Scientist: The target is the copper resistance protein CopC from Alphaproteobacteria: MSSRRFLSLIGAAGALLLVATQADAHARVVATTPAASATVTSTRAIAVTFSDRVAPAFSGLDLVTATGARIGVTSSVSEDGKTISGRTAGALAAGSYTVNWRAASNDGHRMTGTFAFTVR

The starting design is an 86-residue minibinder: DLQERYRRRAERVYRRIVRRGRPRISPEDRPEFDREMEELREMMREFFEEKYEKGRDNPEGFEEILREFRRVLRIRVRRYIRRAQQ

This is the structural model for those sequences.
């Protein structure tokens, strides 16, 4: 008597918890390298770190200068699956840069984003 | 052409996994399932094209994409099957 109707209300809250747990399993950006909007003196590496694993083969980074030129980046995903890293062939010239990143959560949900930094 | 051979292999992997899983999924979930599977298929194609553009003769890169595509398909299918059992 019961408890089924209270369990339905608790079940609705429980269903929201299950949905929230599944939504919380989606990776979110927790850090970038360089930090977003940072100014650095030298770098050959860029990275995006997520709160949970991303699918390694469905990840990528693009690096673009202020004038729109693309800089070649060799990217990989860390062994724990949480960091997409990219390296340039050489140190970046002074200027502003935008990183465009693409990833998929471990279950295949697509994610994209950007961050910027400056080299002085 | 290497890209086309891998695209055909990915399509076979997709059809096999989706065809085997779909009957085990609740009929009411099948429209959502079909949409999500199509989204995964499109994502796989985009990464094949990216890998091709960055390195035309990169069979190891394509194999990596296929392996991950198979893995992600199985995770999604298994989730829907578990939903149907509850």
């Amino acid at each position: 008597m019961s408890s089924r109707r209270f369990l339905s209300l608790i079940g609705a809250a429980g269903a929201l918890l299950l949905v929230a747990t599944q939504a919380d399993a989606h990776a979110r950006v927790v850090a970038t390298t360089p930090a977003a909007s940072a100014t650095v003196t030298s770098t050959r590496a860029i990275a995006v770190t997520f709160s949970d694993r991303v699918a390694p083969a469905f990840s990528g980074l693009d690096l673009v200068t202020a004038t729109g030129a693309r800089i070649g980046v060799t990217s990989s995903v860390s062994e724990d699956g949480k960091t997409i890293s990219g390296r340039t062939a050489g140190a970046l010239a002074a200027g502003s840069y935008t990183v465009n990143w693409r990833a998929a959560s471990n279950d295949g949900h697509r994610m994209t984003g950007t961050f910027a930094f400056t080299v002085r | 052409d290497l890209q086309e051979r891998y695209r055909r292999r990915a399509e076979r992997v997709y059809r096999r996994i989706v065809r085997r899983g779909r009957p085990r999924i609740s009929p009411e979930d099948r429209p959502e399932f079909d949409r999500e599977m199509e989204e995964l298929r499109e994502m796989m194609r985009e990464f094949f094209e990216e890998k091709y553009e960055k390195g035309r003769d990169n069979p190891e890169g394509f194999e990596e994409i296929l392996r991950e595509f198979r893995r992600v398909l199985r995770i999604r299918v298994r989730r829907y099957i578990r939903r149907a059992q509850q």

Where do they meet?

Colleague: Every structure and binding effect here is a prediction, with no binder made or tested. The binder's second and third helices cover a patch of target strands and loops. Binder Met43, Phe47, Ile65 and Glu68 surround target Phe58, while the third helix also runs along the target's Asn106–Gly108 stretch. Binder Glu46, Glu50 and Lys54 form salt bridges with target Arg110, Arg102 and Asp62, respectively.

Scientist: What does Leu40Arg/Phe47Thr do in round one?

Colleague: Predicted binding is much stronger, making this the best design so far. Both edits lie in the second helix. Arg40 keeps leucine's contact with target Gly108 and adds a hydrogen bond to the backbone of target Asp107. Thr47 still meets target Phe58 but gives up Ser59 and Arg102. Binder Arg76 also trades its backbone hydrogen bond to target Asp107 for a salt bridge. Arginine plausibly suits this acidic loop, though neither edit can take sole credit.

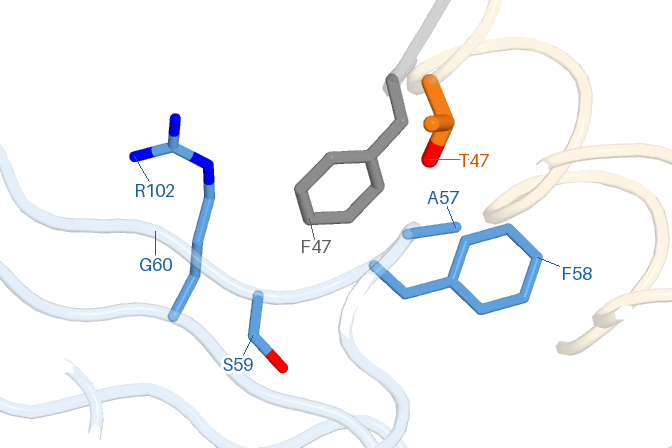
Phe47Thr near target Phe58, Ser59 and Arg102, with the old side chain gray, the new one orange and target residues blue. The close-ups each come from a single predicted structure, whose polar contacts are dashed; the text goes by what most predictions agree on, which may be fewer bonds.

Scientist: What about Glu32Leu/Met43Gln/Met44Leu?

Colleague: It is predicted to weaken binding greatly, leaving no reliable bound structure. In the second helix, Glu32 has no steady target contact and Met44 only grazes target Phe58, but Met43 lies against target Phe58, Ala104, Gly108 and Arg110. A polar amide in that largely nonpolar spot is the likeliest culprit.

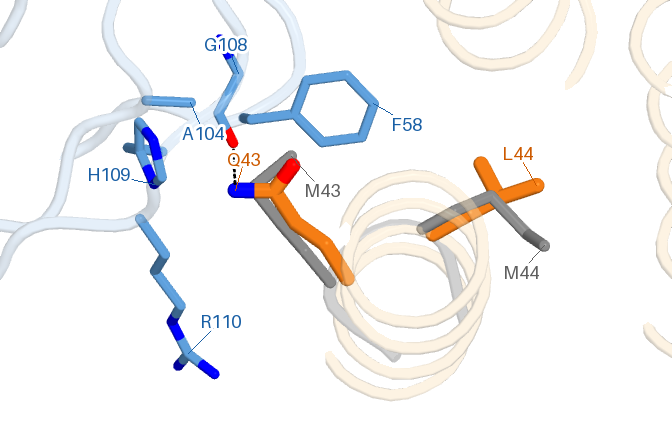
Met43Gln/Met44Leu beside target Phe58, Ala104, Gly108 and Arg110.

Scientist: And Ile65Phe/Arg79Glu, in the third helix?

Colleague: Predicted binding is far weaker, and the binder's placement becomes uncertain. Ile65 rests against target Phe58, where a second ring may not fit. Arg79 has no steady partner by now, though glutamate could add unwelcome negative charge near target Asp107.

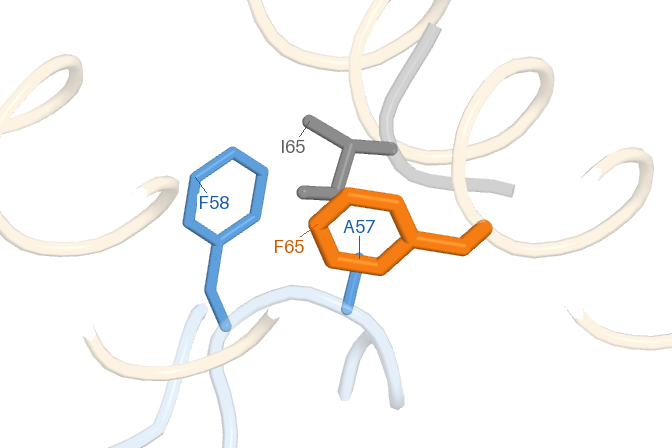
Ile65Phe beside target Ala57 and Phe58.

Scientist: How does Lys51His/Glu64Gln/Arg79Gln fare?

Colleague: It is predicted to boost binding and becomes the best design so far. His51, in the second helix, brushes target Ala57 as lysine did, and Gln64, in the third, keeps glutamate's contact with that alanine. Gln79 lightly touches target Asp107, while binder Lys54 loses its salt bridge to target Asp62. All three edits remove a charge, but these contacts don't explain the gain.

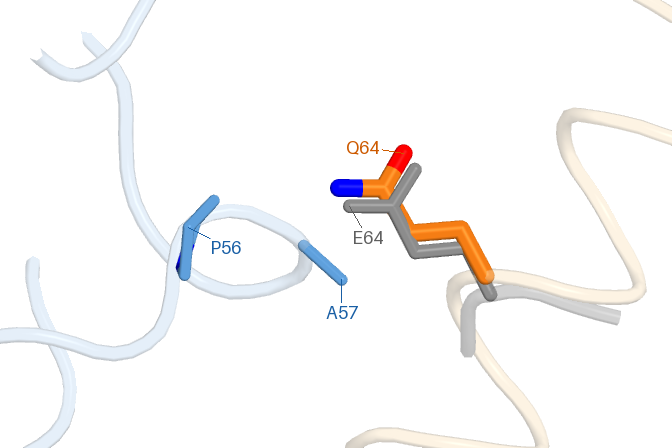
Glu64Gln next to target Pro56 and Ala57.

Scientist: Round five is Phe69Tyr/Arg70Glu. What happens?

Colleague: Predicted binding is much weaker, with no dependable pose. Binder Phe69, in the third helix, leans on target Phe58, and tyrosine adds a hydroxyl to that nonpolar contact. Binder Arg70 has no steady target contact, but reversing its charge could disturb the binder itself. Either edit might contribute.

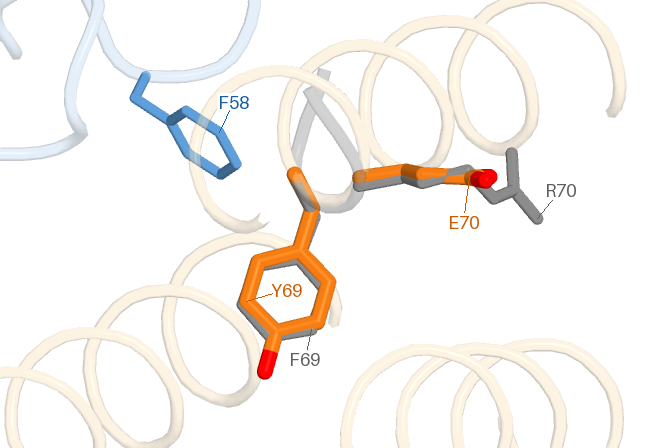
Phe69Tyr/Arg70Glu laid onto the earlier design's pose, with target Phe58.

Scientist: What comes of Glu68Gln/Ile75Ala?

Colleague: The pair is predicted to diminish binding sharply, and no clear complex emerges. Two third-helix contacts change at once. Glu68 lies against target Pro56 and Ala57 and hydrogen-bonds to the Ala57 backbone, which neutral glutamine may do less well. Ile75 covers target Asn106 and Asp107, probably beyond alanine's reach.

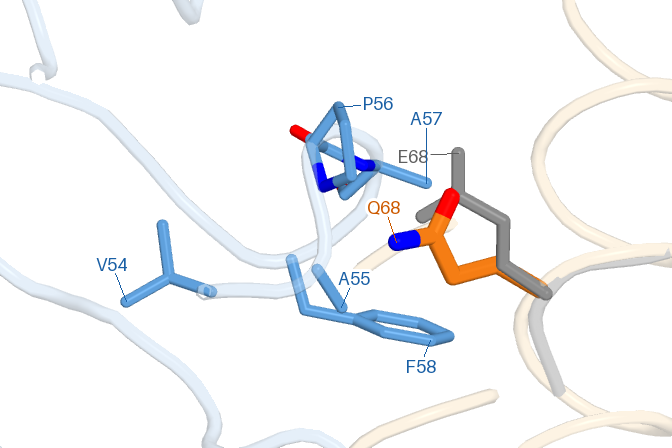
Glu68Gln laid onto the earlier design's pose, near target Pro56, Ala57 and Phe58.

Scientist: And Arg40Lys/Glu46Ala?

Colleague: Predicted binding is weaker. Lys40 hydrogen-bonds to the backbone of target Asp107 and Gly108, but lacks the salt bridge that Arg40 makes with Asp107 in the best design so far. Binder Arg76 loses its bridge to that aspartate too, and Ala46 cannot pair with target Arg110. Three lost charge pairs plausibly outweigh one added hydrogen bond.

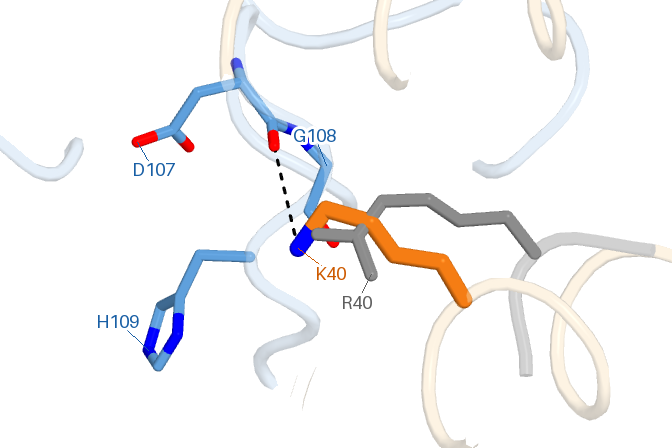
Arg40Lys beside target Asp107, Gly108 and His109.

Scientist: What does Glu68Leu/Phe69Tyr give?

Colleague: Far weaker predicted binding, without a trustworthy pose. Leucine's side chain cannot make Glu68's hydrogen bond to the backbone of target Ala57, and Tyr69 again alters the ring beside target Phe58. Both replacements of Glu68 accompany large losses, which suggests its carboxylate matters, though neither comes alone.

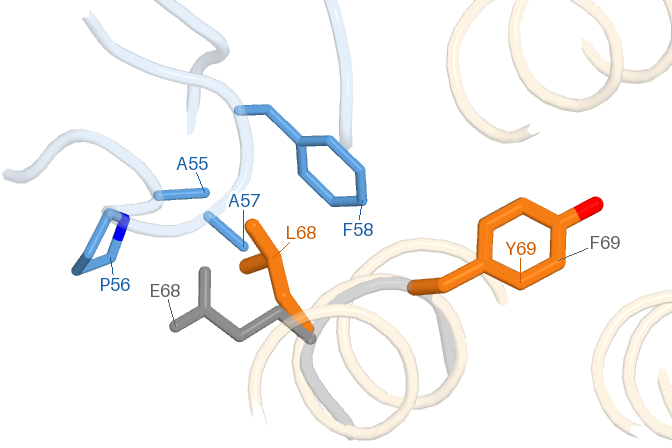
Glu68Leu/Phe69Tyr laid onto the earlier design's pose, near target Pro56, Ala57 and Phe58.

Scientist: Round nine brings Ile65Thr/Val72Leu/Arg76Tyr. How does it do?

Colleague: It is predicted to weaken binding substantially, although the binder still docks. Along the third helix, Thr65 still meets target Phe58, with less nonpolar surface than isoleucine. Leu72 keeps valine's contacts with target Asn106, Asp107 and Gly108 and adds Phe58. Tyr76 only skims target Asp107, forfeiting arginine's salt bridge. Binder Gln64 and Ile75 also slip off target Ala57 and Asn106, respectively. The lost bridge and looser packing may together account for the drop.

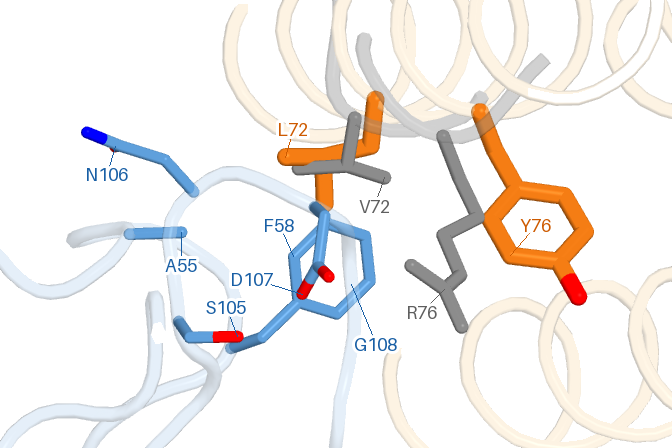
Val72Leu/Arg76Tyr near target Phe58, Asn106, Asp107 and Gly108.

Scientist: What about Glu46Tyr/Glu50Met?

Colleague: Predicted binding is much weaker, and the docking is uncertain. These second-helix glutamates pair with target Arg110 and Arg102, respectively, and neither replacement carries a charge. Removing both bridges at once may cost too much, but this round can't say which matters more.

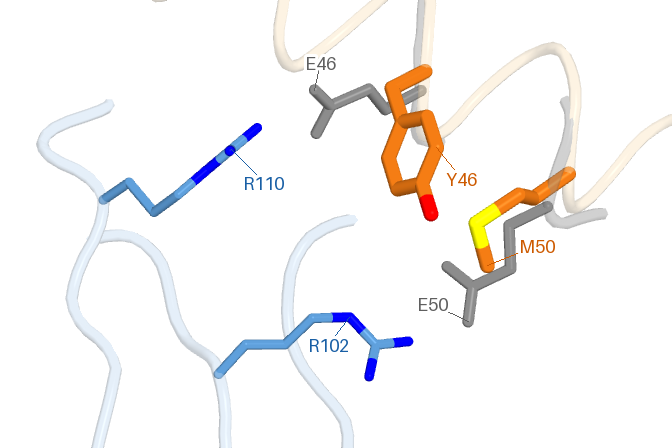
Glu46Tyr/Glu50Met laid onto the earlier design's pose, with target Arg102 and Arg110.

Scientist: And Thr47Ile/Gln64Trp?

Colleague: It is predicted to diminish binding greatly, with no convincing pose. Thr47 touches target Phe58 and Gln64 touches target Ala57. Isoleucine is a modest step up in size, and the start holds phenylalanine there, so crowding by tryptophan seems the likelier problem.

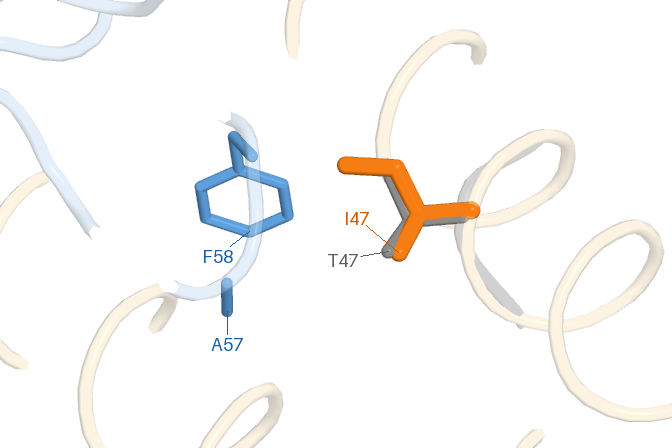
Thr47Ile laid onto the earlier design's pose, beside target Ala57 and Phe58.

Scientist: How does Thr47Pro/Glu50Arg/Ile65Phe turn out?

Colleague: Predicted binding is far weaker, and the binder finds no settled position. Each edit carries a risk. Proline can kink the second helix where it meets target Phe58, Arg50 replaces attraction to target Arg102 with a like charge, and Phe65 again puts a bulky ring against target Phe58.

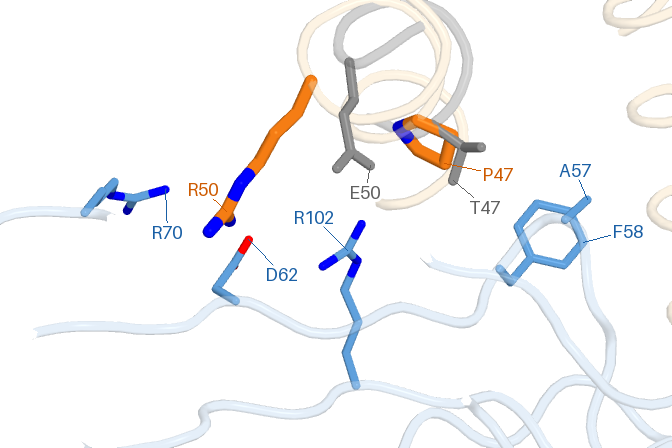
Glu50Arg/Thr47Pro laid onto the earlier design's pose, near target Phe58, Asp62 and Arg102.

Scientist: What happens with Arg40Lys/Glu46Lys/Phe69Pro?

Colleague: They are predicted to weaken binding severely, again without a reliable complex. Lys46 would face target Arg110 with a positive charge instead of a negative one. Pro69 removes a ring from target Phe58 and probably distorts the third helix. Lys40, beside target Asp107, is compatible with docking in round seven, so the other two are more suspect.

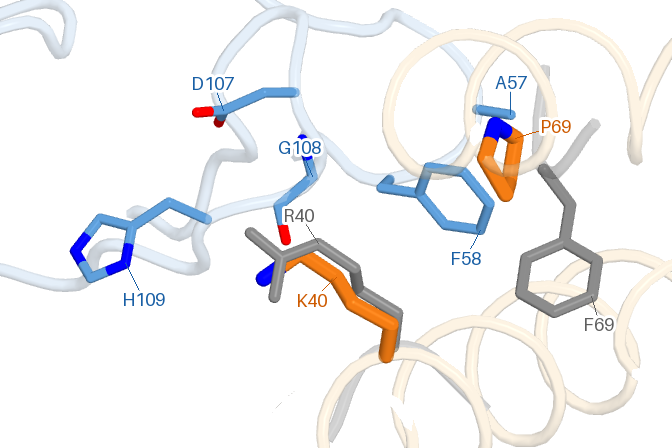
Arg40Lys/Phe69Pro laid onto the earlier design's pose, near target Phe58, Asp107 and Gly108.

Scientist: Round fourteen is Glu50Ile/Val72Ile. What is the result?

Colleague: Predicted binding is stronger, and this becomes the best design so far. Ile50 lies against target Arg102 in place of the salt bridge, so that charge pair is dispensable here. Ile72 keeps target Gly108 and reaches Phe58, giving up Asn106 and Asp107. Binder Glu68 also gains contact with target Phe58, and binder Lys54 recovers its bridge to target Asp62, while Arg40 loses its bridge to target Asp107. Fuller packing around Phe58 may help, but Leu72 also reaches it in a variant with weaker predicted binding, so that contact guarantees nothing.

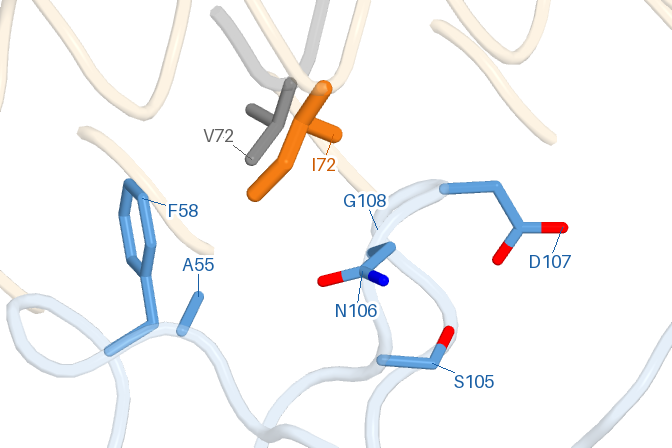
Val72Ile near target Phe58, Asn106, Asp107 and Gly108.

Scientist: And Gln64Trp/Arg71Glu?

Colleague: The pair is predicted to diminish binding steeply, leaving the pose unresolved. Binder Arg71, in the third helix, only grazes target Ala55 and Asn106, though its charge reversal could still matter. Tryptophan replacing Gln64 against target Ala57 now features in two large losses, which hints at limited room.

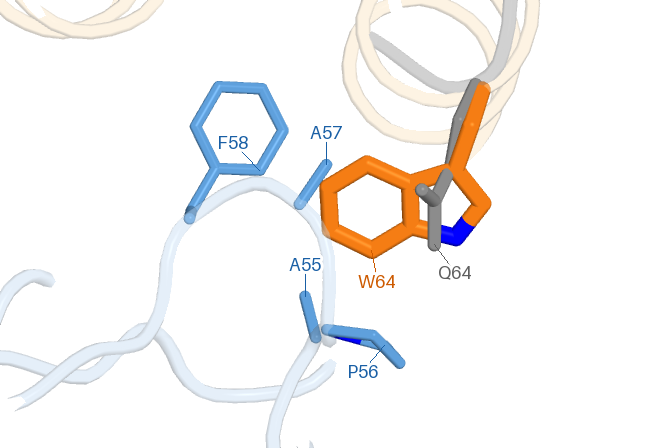
Gln64Trp laid onto the earlier design's pose, beside target Pro56, Ala57 and Phe58.

Scientist: What does Glu46Thr/Gln64Glu/Phe69Tyr do?

Colleague: Predicted binding is weaker. Thr46 loses the salt bridge to target Arg110, and Glu64 only brushes target Ala57, where glutamine sits snugly. A regained bridge from binder Arg40 to target Asp107 and a contact from binder Met44 to target Phe58 apparently don't compensate. Tyr69 still rests on target Phe58, so tyrosine there need not prevent docking.

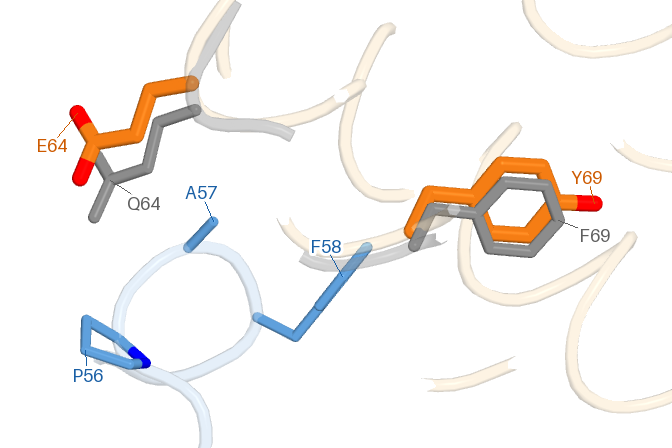
Gln64Glu/Phe69Tyr near target Pro56, Ala57 and Phe58.

Scientist: Which design is best overall?

Colleague: The one from round fourteen, which carries Leu40Arg/Phe47Thr/Glu50Ile/Lys51His/Glu64Gln/Val72Ile/Arg79Gln. Its interface is confidently modelled, and its predicted binding is much stronger than the start's.

Its sequence is: DLQERYRRRAERVYRRIVRRGRPRISPEDRPEFDREMEERREMMRETFEIHYEKGRDNPEGFEQILREFRRILRIRVRQYIRRAQQ

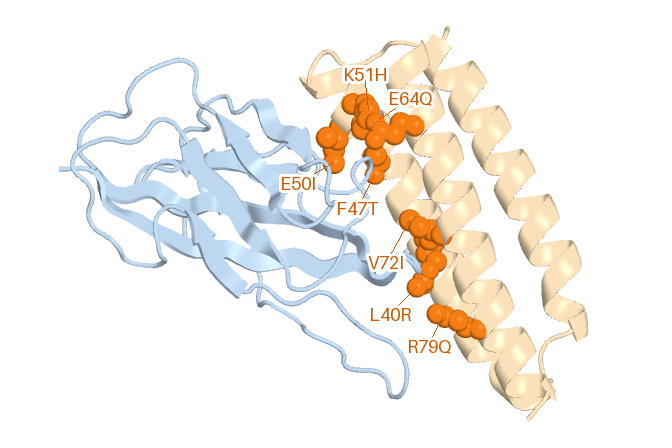
The whole final complex, with the target pale blue, the binder pale orange and side chains that differ from the start as orange spheres.

Scientist: So what does this target want from a binder?

Colleague: The predictions favor a close, mostly nonpolar collar around target Phe58, made of binder Met43, Ile65, Phe69 and Ile72 with a small Thr47. At target Ala57 they favor binder Glu68 for its backbone hydrogen bond, with modestly sized His51 and Gln64 alongside. The target's Asp107 loop suits arginines at binder positions 40 and 76, with Ile75 covering it. Binder Glu46 pairs with target Arg110, and every variant replacing it has weaker predicted binding. Binder Lys54 pairs with target Asp62, and isoleucine can serve at position 50 against target Arg102.

The predictions disfavor prolines in the contact helices, positive charges facing the target's arginines, large rings at binder positions 64 and 65, and polar replacements for Met43 or Ile65. Since every round combines edits, each preference for a single position remains an inference.